# Fitting a nanobody to a bacterial alanine–tRNA ligase

A methionine projects from a helix in the middle of this site on bacterial alanine–tRNA ligase, offering a flexible, nonpolar side chain for a binder to close around. Nearby runs a largely hydrophobic strand. The binder is a nanobody, and every structure and effect on binding described here is predicted by computation, not measured.

Target sequence: MLEGVEAKALRSMVDDFKNQLGSAIIVLGLAEENKVSLIVGVTKDLVSKIRAGDLVKFVAQQVGGKGGGRPDMALAGGTQPQNLESAIVSVKDWLQENL

Starting nanobody: EVQLLESGGGEVQPGGSLRLSCAASGFTFDWDVLSWYRQAPGKQREWVSIINDAGLTHYAESVKGRFTISRDNAKNTLYLQMSSLRAEDTAVYYCARFVLLVLKRPRKKLGYWGQGTLVTVKP

Predicted structure:
Amino acid sequence: MLEGVEAKALRSMVDDFKNQLGSAIIVLGLAEENKVSLIVGVTKDLVSKIRAGDLVKFVAQQVGGKGGGRPDMALAGGTQPQNLESAIVSVKDWLQENL
Amino acid sequence: EVQLLESGGGEVQPGGSLRLSCAASGFTFDWDVLSWYRQAPGKQREWVSIINDAGLTHYAESVKGRFTISRDNAKNTLYLQMSSLRAEDTAVYYCARFVLLVLKRPRKKLGYWGQGTLVTVKP
């Protein structure tokens, strides 16, 4: 689970990506020895179609975790870091099916 | 093979300075979100600092004003300049690269972009 200051920093990074890109879905993840940390950002123009909380839940389930947040930004943790890369790769297919 | 290789550690007196480096191989820094972590003996690993592609930085409260994170994309290297070092800074320092997926929609200002690309850091 992300710590308070680290979580604020990750939200800031995601907000900066949103500003640079204008219209995007952003998934950041870090695998540690026994845990996974995830953050998802969705720009305002896309939140009516894809909510960050729904996407982060989809990824987190694959890494043995859960999460949530606002429509434009959500965080999650997990316990299965070995699955992080495949979980993030699966996001592209999930989005195609849900758009 | 993708690797991140830390260097620049060593022994220093209190109040001294060190510059740590993290050289990347097998890939070139682009949109990467990069960070430094440290682990002191008998303690949990803790986050130190983070930087994104645009140079936006954040620091743990315990190192603010003493440590500076930077990146040199031409040299494919992440740095941590440490100054005013204290006994509590004793730790193994390592760098990390976040797994990132960016899926973009076309914008008039930026032109049309394809879908985002998964960036994977292999062990």

Residues are numbered sequentially along each chain, not by an antibody scheme. The nanobody's CDR2 lies along the target helix bearing that methionine, M13, while CDR3 forms backbone hydrogen bonds with the target strand at V27 and G29. Each mutant is made from the incumbent, the best design so far, and its mutations carry forward only if it takes over.

## CDR2 on the helix and the far end of CDR3

What does N52S+H58K do in CDR2? Predicted affinity is much lower. In the incumbent, N52 rests on target M13 and hydrogen-bonds to D16, while H58 covers target A9 and hydrogen-bonds to S12. The mutant cannot be placed reliably. Serine may be too short and lysine a poor substitute for a flat ring, but their effects cannot be separated.

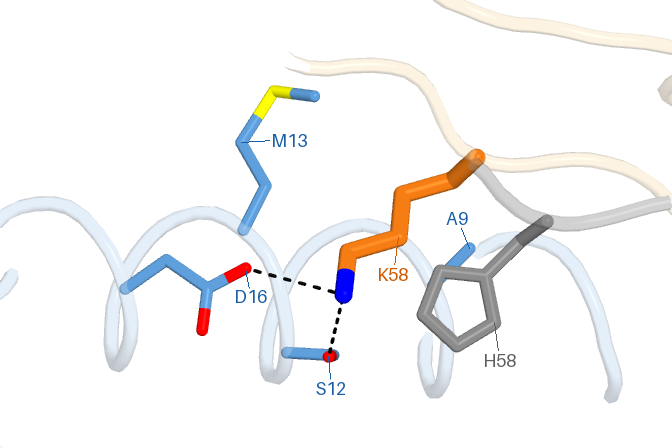
H58K beside target A9, S12, M13 and D16, with the old side chain gray, the new one orange and the target's residues blue. Each close-up shows one of several predicted models, with close polar atoms joined by dashes; the text counts only contacts that most of the models share.

How about L56V+L110T, in CDR2 and CDR3? The pair lowers predicted affinity and leaves the pose uncertain. Binder L56 lies against target M13 and D16, whereas L110 has no lasting partner, so valine's shorter reach is the likelier cause.

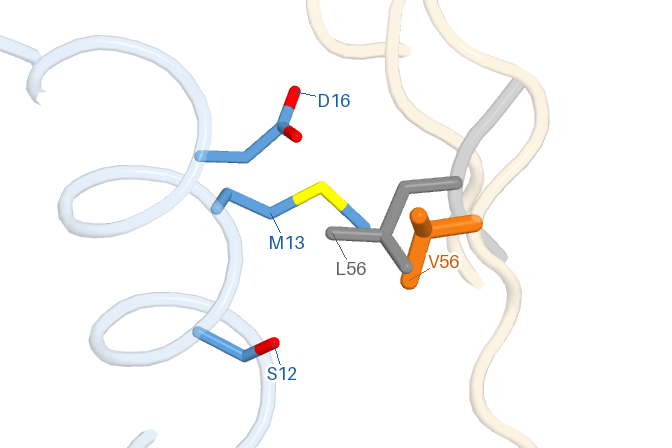
L56V with target S12, M13 and D16.

And L110P on its own? Predicted affinity is essentially unchanged, and the incumbent stays. Neither leucine nor proline steadily engages the target here. Binder L103 picks up target K92, without evident benefit.

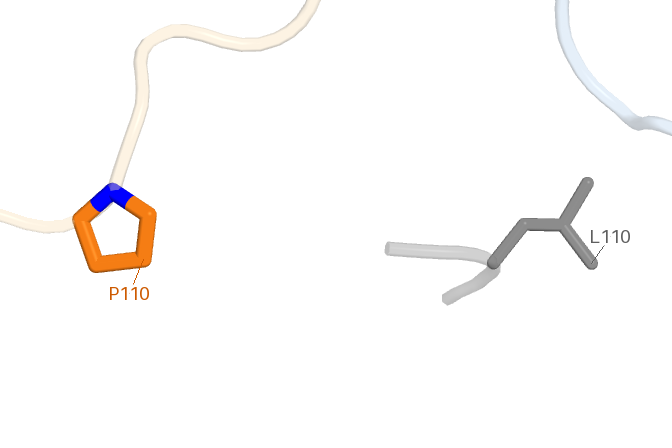
L110P, with the old binder laid onto the new pose and no target residue near enough to draw.

## Between helix and strand

What happens with F98G in CDR3? Predicted affinity falls. The binder's phenyl ring sits against target L10, G29 and L30, spanning helix and strand. Glycine presumably leaves that nonpolar patch uncovered and loosens the loop, though no dependable structure emerges to confirm it.

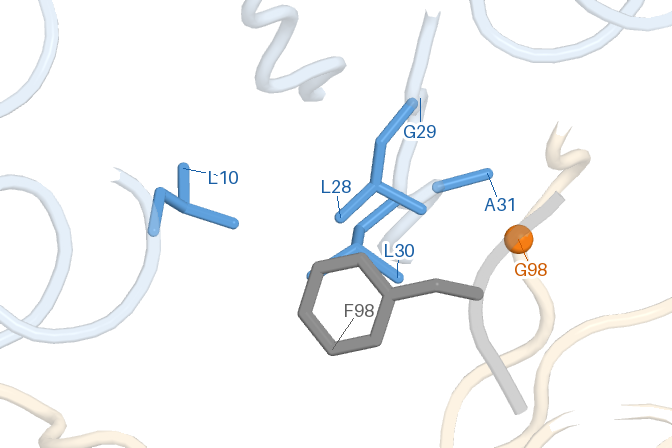
F98G with target L10, L28, G29, L30 and A31.

Where does A96Y+F98I, also in CDR3, take us? To much lower predicted affinity, with no settled pose. Binder A96 only grazes target L30 and may lack room for tyrosine, while branched isoleucine may not cover what the F98 ring does. Either could be responsible.

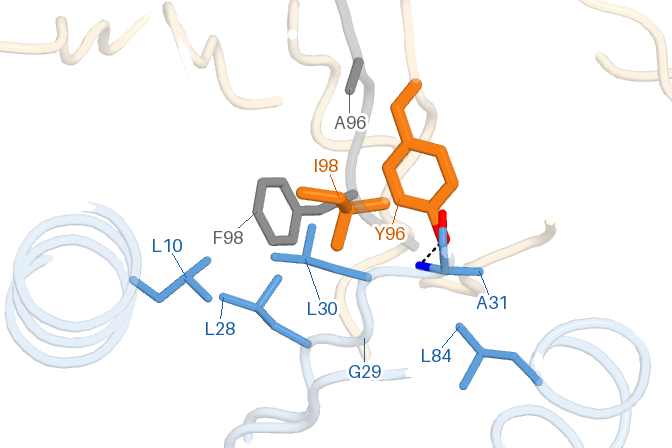
A96Y+F98I with target L10, L28, G29, L30, A31 and L84.

What if CDR2 receives I50W? Predicted affinity drops sharply. Binder I50 already meets target M13, and the mutant finds no convincing placement. The likely lesson is that a snug hydrophobic contact cannot absorb a bulky indole.

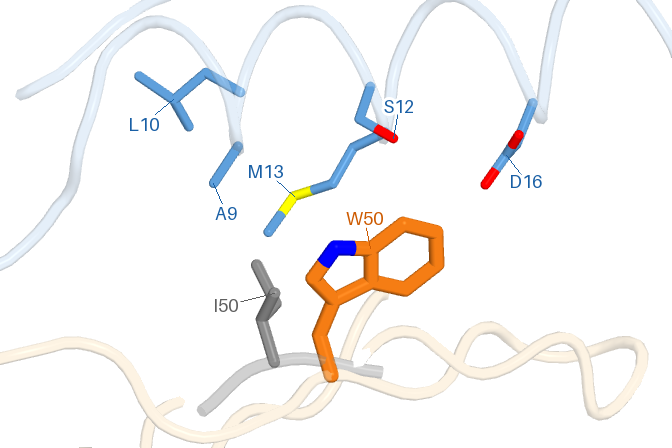
I50W with target A9, L10, S12, M13 and D16.

## The CDR3 tip and the CDR2 turn

Does R105N in CDR3 make a difference? Predicted affinity holds about level, so the incumbent remains. Neither side chain keeps hold of the target, suggesting that this positive charge is dispensable. A new contact between binder L100 and target I26 brings no clear gain.

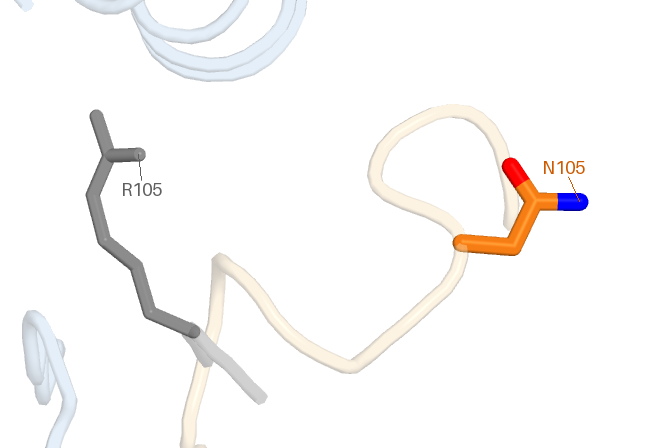
R105N, with the old binder laid onto the new pose and no target residue within drawing range.

How does N52I+R105T fare? Its predicted affinity is lower, and its pose is unresolved. Since position 105 has already tolerated a change, suspicion falls on N52I: isoleucine cannot supply asparagine's hydrogen bond to target D16.

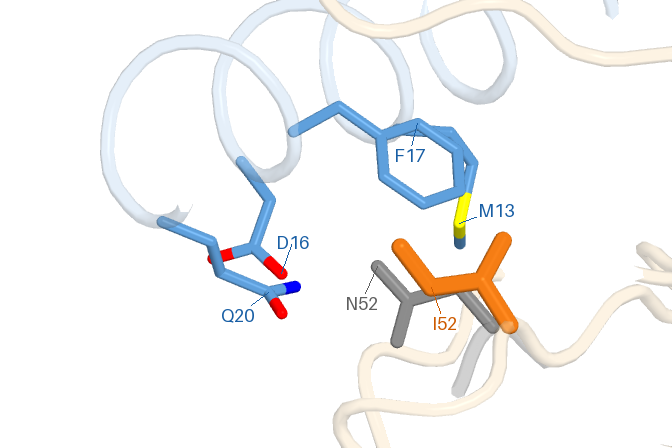
N52I laid onto the earlier design's pose, with target M13, D16, F17 and Q20.

What about A54G+K104S, in CDR2 and CDR3? Predicted affinity is much higher, and this mutant becomes the incumbent. Binder K104 has no stable partner, but S104 hydrogen-bonds to the backbone of target S23 and touches A24. G54 gives up alanine's faint contact with target D16 and Q20.

Elsewhere, binder F98, V99 and L103 gain contacts with target L28, G29 and I25, respectively. Binder W31 eases off target F17 and L21, and binder R45 loses its salt bridge to target E32. The small hydroxyl may seat CDR3 along the strand, and glycine may relax the CDR2 turn, but neither is tested alone.

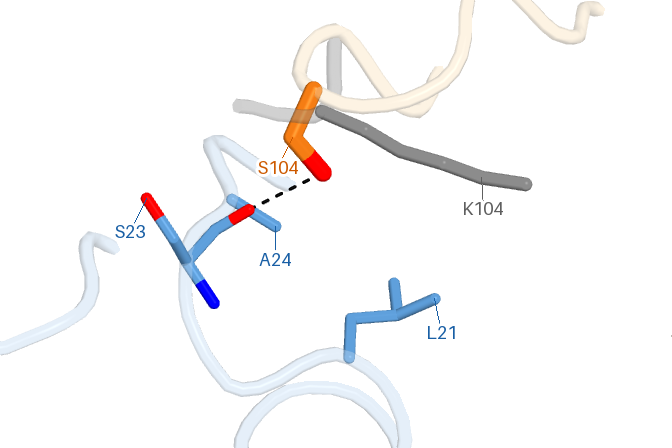
K104S with target L21, S23 and A24.

## The helix face and its hydrophobic neighbors

What follows from H58K+F98L? A large fall in predicted affinity. The binder loses the histidine bonded to target S12 and the ring that now covers target L10, L28, G29 and L30. With no trustworthy pose, we can only infer that one or both rings supply a shape their replacements lack.

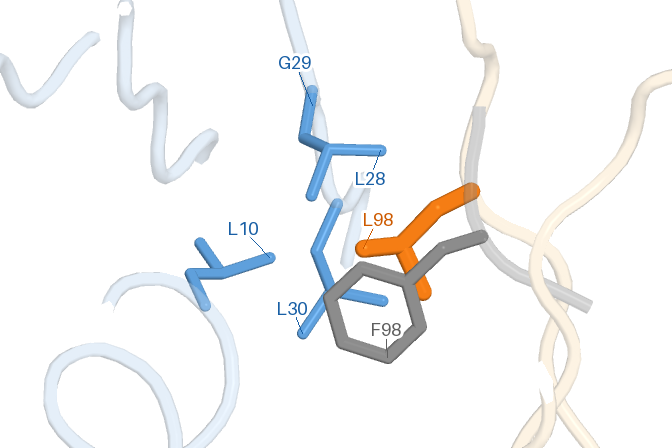
F98L with target L10, L28, G29 and L30.

Which way does V33L+P106Q go, in CDR1 and CDR3? Predicted affinity is far lower, and no clear binding mode appears. Binder V33 nestles against target F17 and L28, where leucine may crowd. P106 has no steady contact, but losing its rigidity could reshape CDR3.

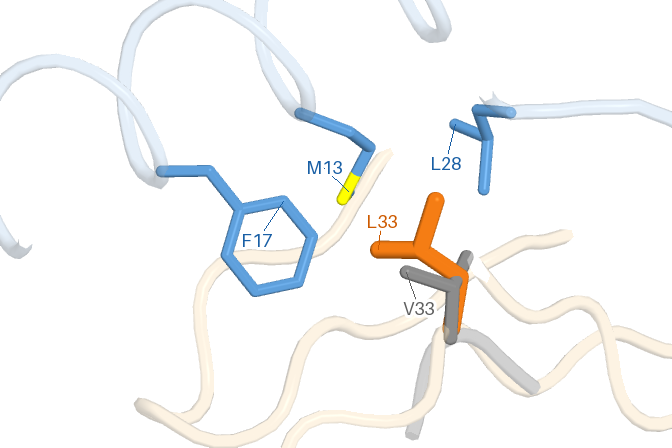
V33L laid onto the earlier design's pose, with target M13, F17 and L28.

What does CDR2 make of D53F+H58K? Predicted affinity ends up much lower, with the pose in doubt. Binder D53 hydrogen-bonds to target Q20 but sits near the like charge of target D16, so replacing it is a trade. H58K removes the ring at target S12 and has now appeared repeatedly in steep losses, which casts suspicion on it without isolating it.

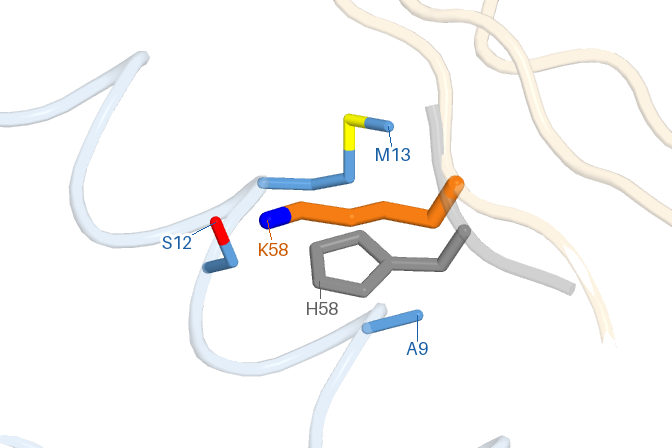
H58K with target A9, S12 and M13.

And W31I+L100F, which removes an aromatic from CDR1 and adds one to CDR3? Predicted affinity falls steeply. Binder W31 only brushes target F17 in this incumbent, whereas L100 fits against target F17 and L28. Crowding by phenylalanine is plausible, but the mutant has no reliable structure to inspect.

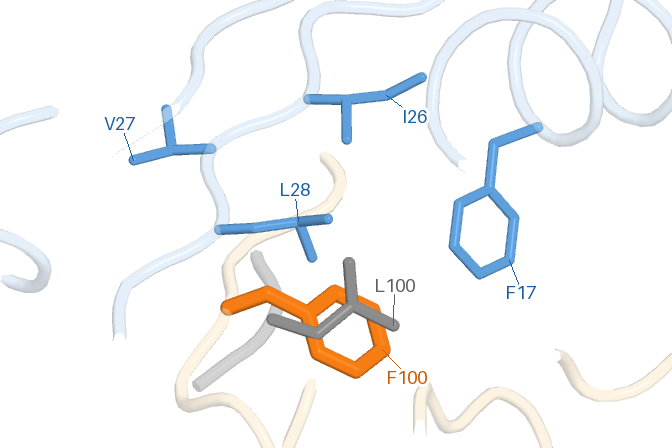
L100F with target F17, I26, V27 and L28.

## Along the strand and across to the helix

What comes of V102T in CDR3? Predicted affinity rises, making this the incumbent. Binder V102 skims target L21, A24, I25 and I26, while T102 settles against target V27. Binder W31 regains target F17 and L21, and V33 reaches target M13, though some contacts lapse, including that of F98 with target L28. Threonine keeps valine's shape and adds a hydroxyl, but no hydrogen bond from it to the target appears, so the gain may reflect a subtle reseating.

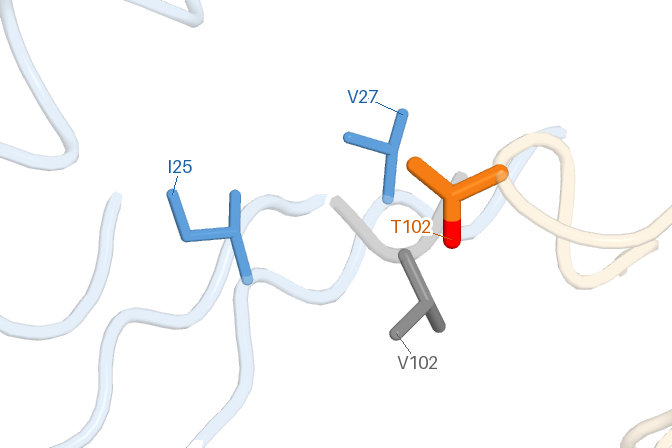
V102T with target I25 and V27, the old binder laid onto the new pose.

How does I50V+Y112W compare, in CDR2 and CDR3? Its predicted affinity is much lower. Binder V50 keeps target M13 but loses L10, which I50 reaches in this incumbent. W112 retains tyrosine's contacts with target L30 and A31 and adds G29 and L84, while binder T102 leaves target V27. Shortening position 50 may open a gap, but the contacts do not readily explain so large a loss.

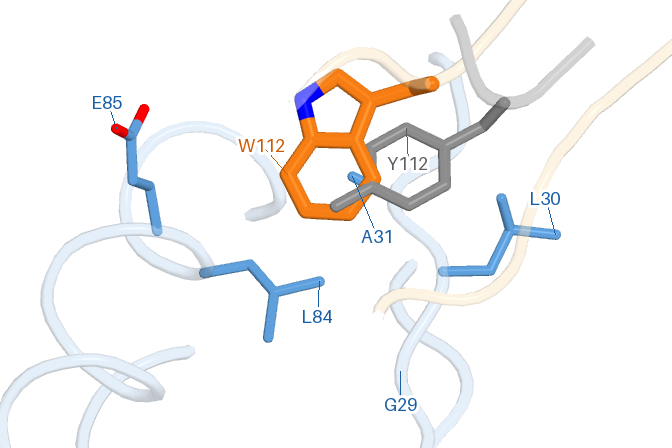
Y112W with target G29, L30, A31, L84 and E85.

What should we expect of D53F+V99A? Predicted affinity is higher, and the mutant takes over as incumbent. Binder F53 trades the hydrogen bond to target Q20 for a ring lying across D16, F17 and Q20, plausibly relieving repulsion from D16. Binder A99 keeps the backbone hydrogen bond to target G29, and N52 gains one to the backbone of target M13. The contacts point toward D53F, although V99A may contribute, and they make H58K the likelier culprit in the earlier pairing.

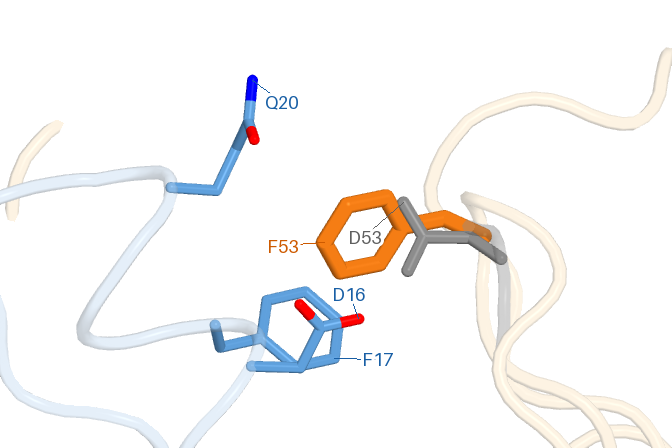
D53F with target D16, F17 and Q20.

What is the effect of F98V+T102I within CDR3? Predicted affinity is far lower, and the complex is ill defined. Valine probably cannot span target L10 and L28 through L30 as F98 does. Isoleucine also replaces the smaller, polar T102, now beside target L21 and I26, so the blame may be shared.

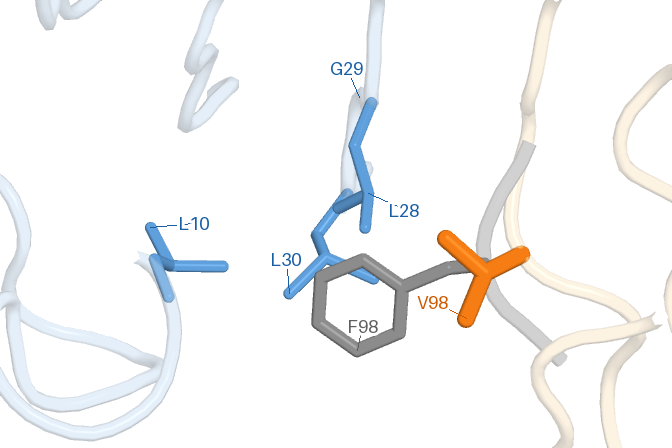
F98V with target L10, L28, G29 and L30.

And F98G+L100K in the same loop? It lowers predicted affinity greatly, leaving no credible pose. Glycine removes the ring between helix and strand, while lysine puts a charge where L100 meets target F17 and L28. A cavity and a buried charge could each be costly.

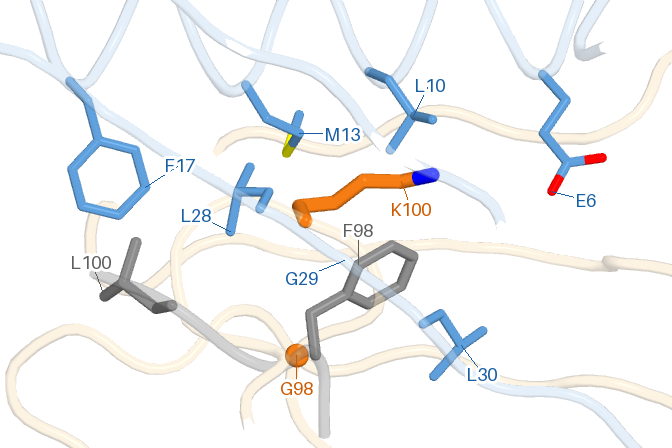
F98G+L100K laid onto the earlier design's pose, with target E6, L10, M13, F17, L28, G29 and L30.

How does H58Q+L110K turn out? Predicted affinity is lower. Binder Q58 touches target A9, S12 and M13 but lacks histidine's hydrogen bond to S12. K110 meets target E85, as L110 now does, without forming a salt bridge. Binder N52 also loses its bond to the target M13 backbone, suggesting that CDR2 sits less well on the helix.

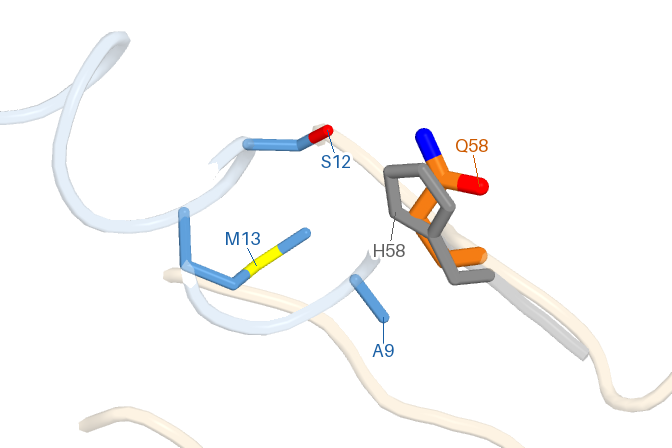
H58Q with target A9, S12 and M13.

## The whole interface

The best design carries D53F+A54G+V99A+V102T+K104S. Its predicted affinity is much higher than the starting nanobody's, and its interface is modelled with confidence.

Final nanobody: EVQLLESGGGEVQPGGSLRLSCAASGFTFDWDVLSWYRQAPGKQREWVSIINFGGLTHYAESVKGRFTISRDNAKNTLYLQMSSLRAEDTAVYYCARFALLTLSRPRKKLGYWGQGTLVTVKP

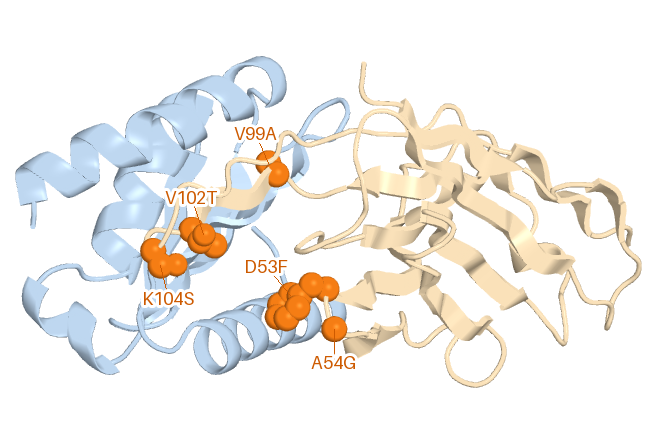
The final complex, with the target pale blue, the binder pale orange and side chains that differ from the start as orange spheres.

Along the target strand, the predictions favor backbone pairing of binder positions 99, 101 and 103 with target G29, V27 and I25. They favor phenylalanine at binder position 98 and threonine at 102, with moderately sized aliphatic residues at 33, 50 and 100 against the patch formed by target M13, F17 and L28.

Along the helix, they favor keeping binder N52 and H58 for hydrogen bonds to target D16 and S12, with leucine at 56. Phenylalanine is preferred to an acid at 53 when paired with alanine at 99, as is serine to lysine at 104 when paired with glycine at 54.

The changes to avoid, on these predictions, are losing the ring at 98, putting a bulky aromatic at 50 and, less certainly, replacing the hydrogen-bonding residues at 52 and 58 or bringing extra bulk or charge to 100.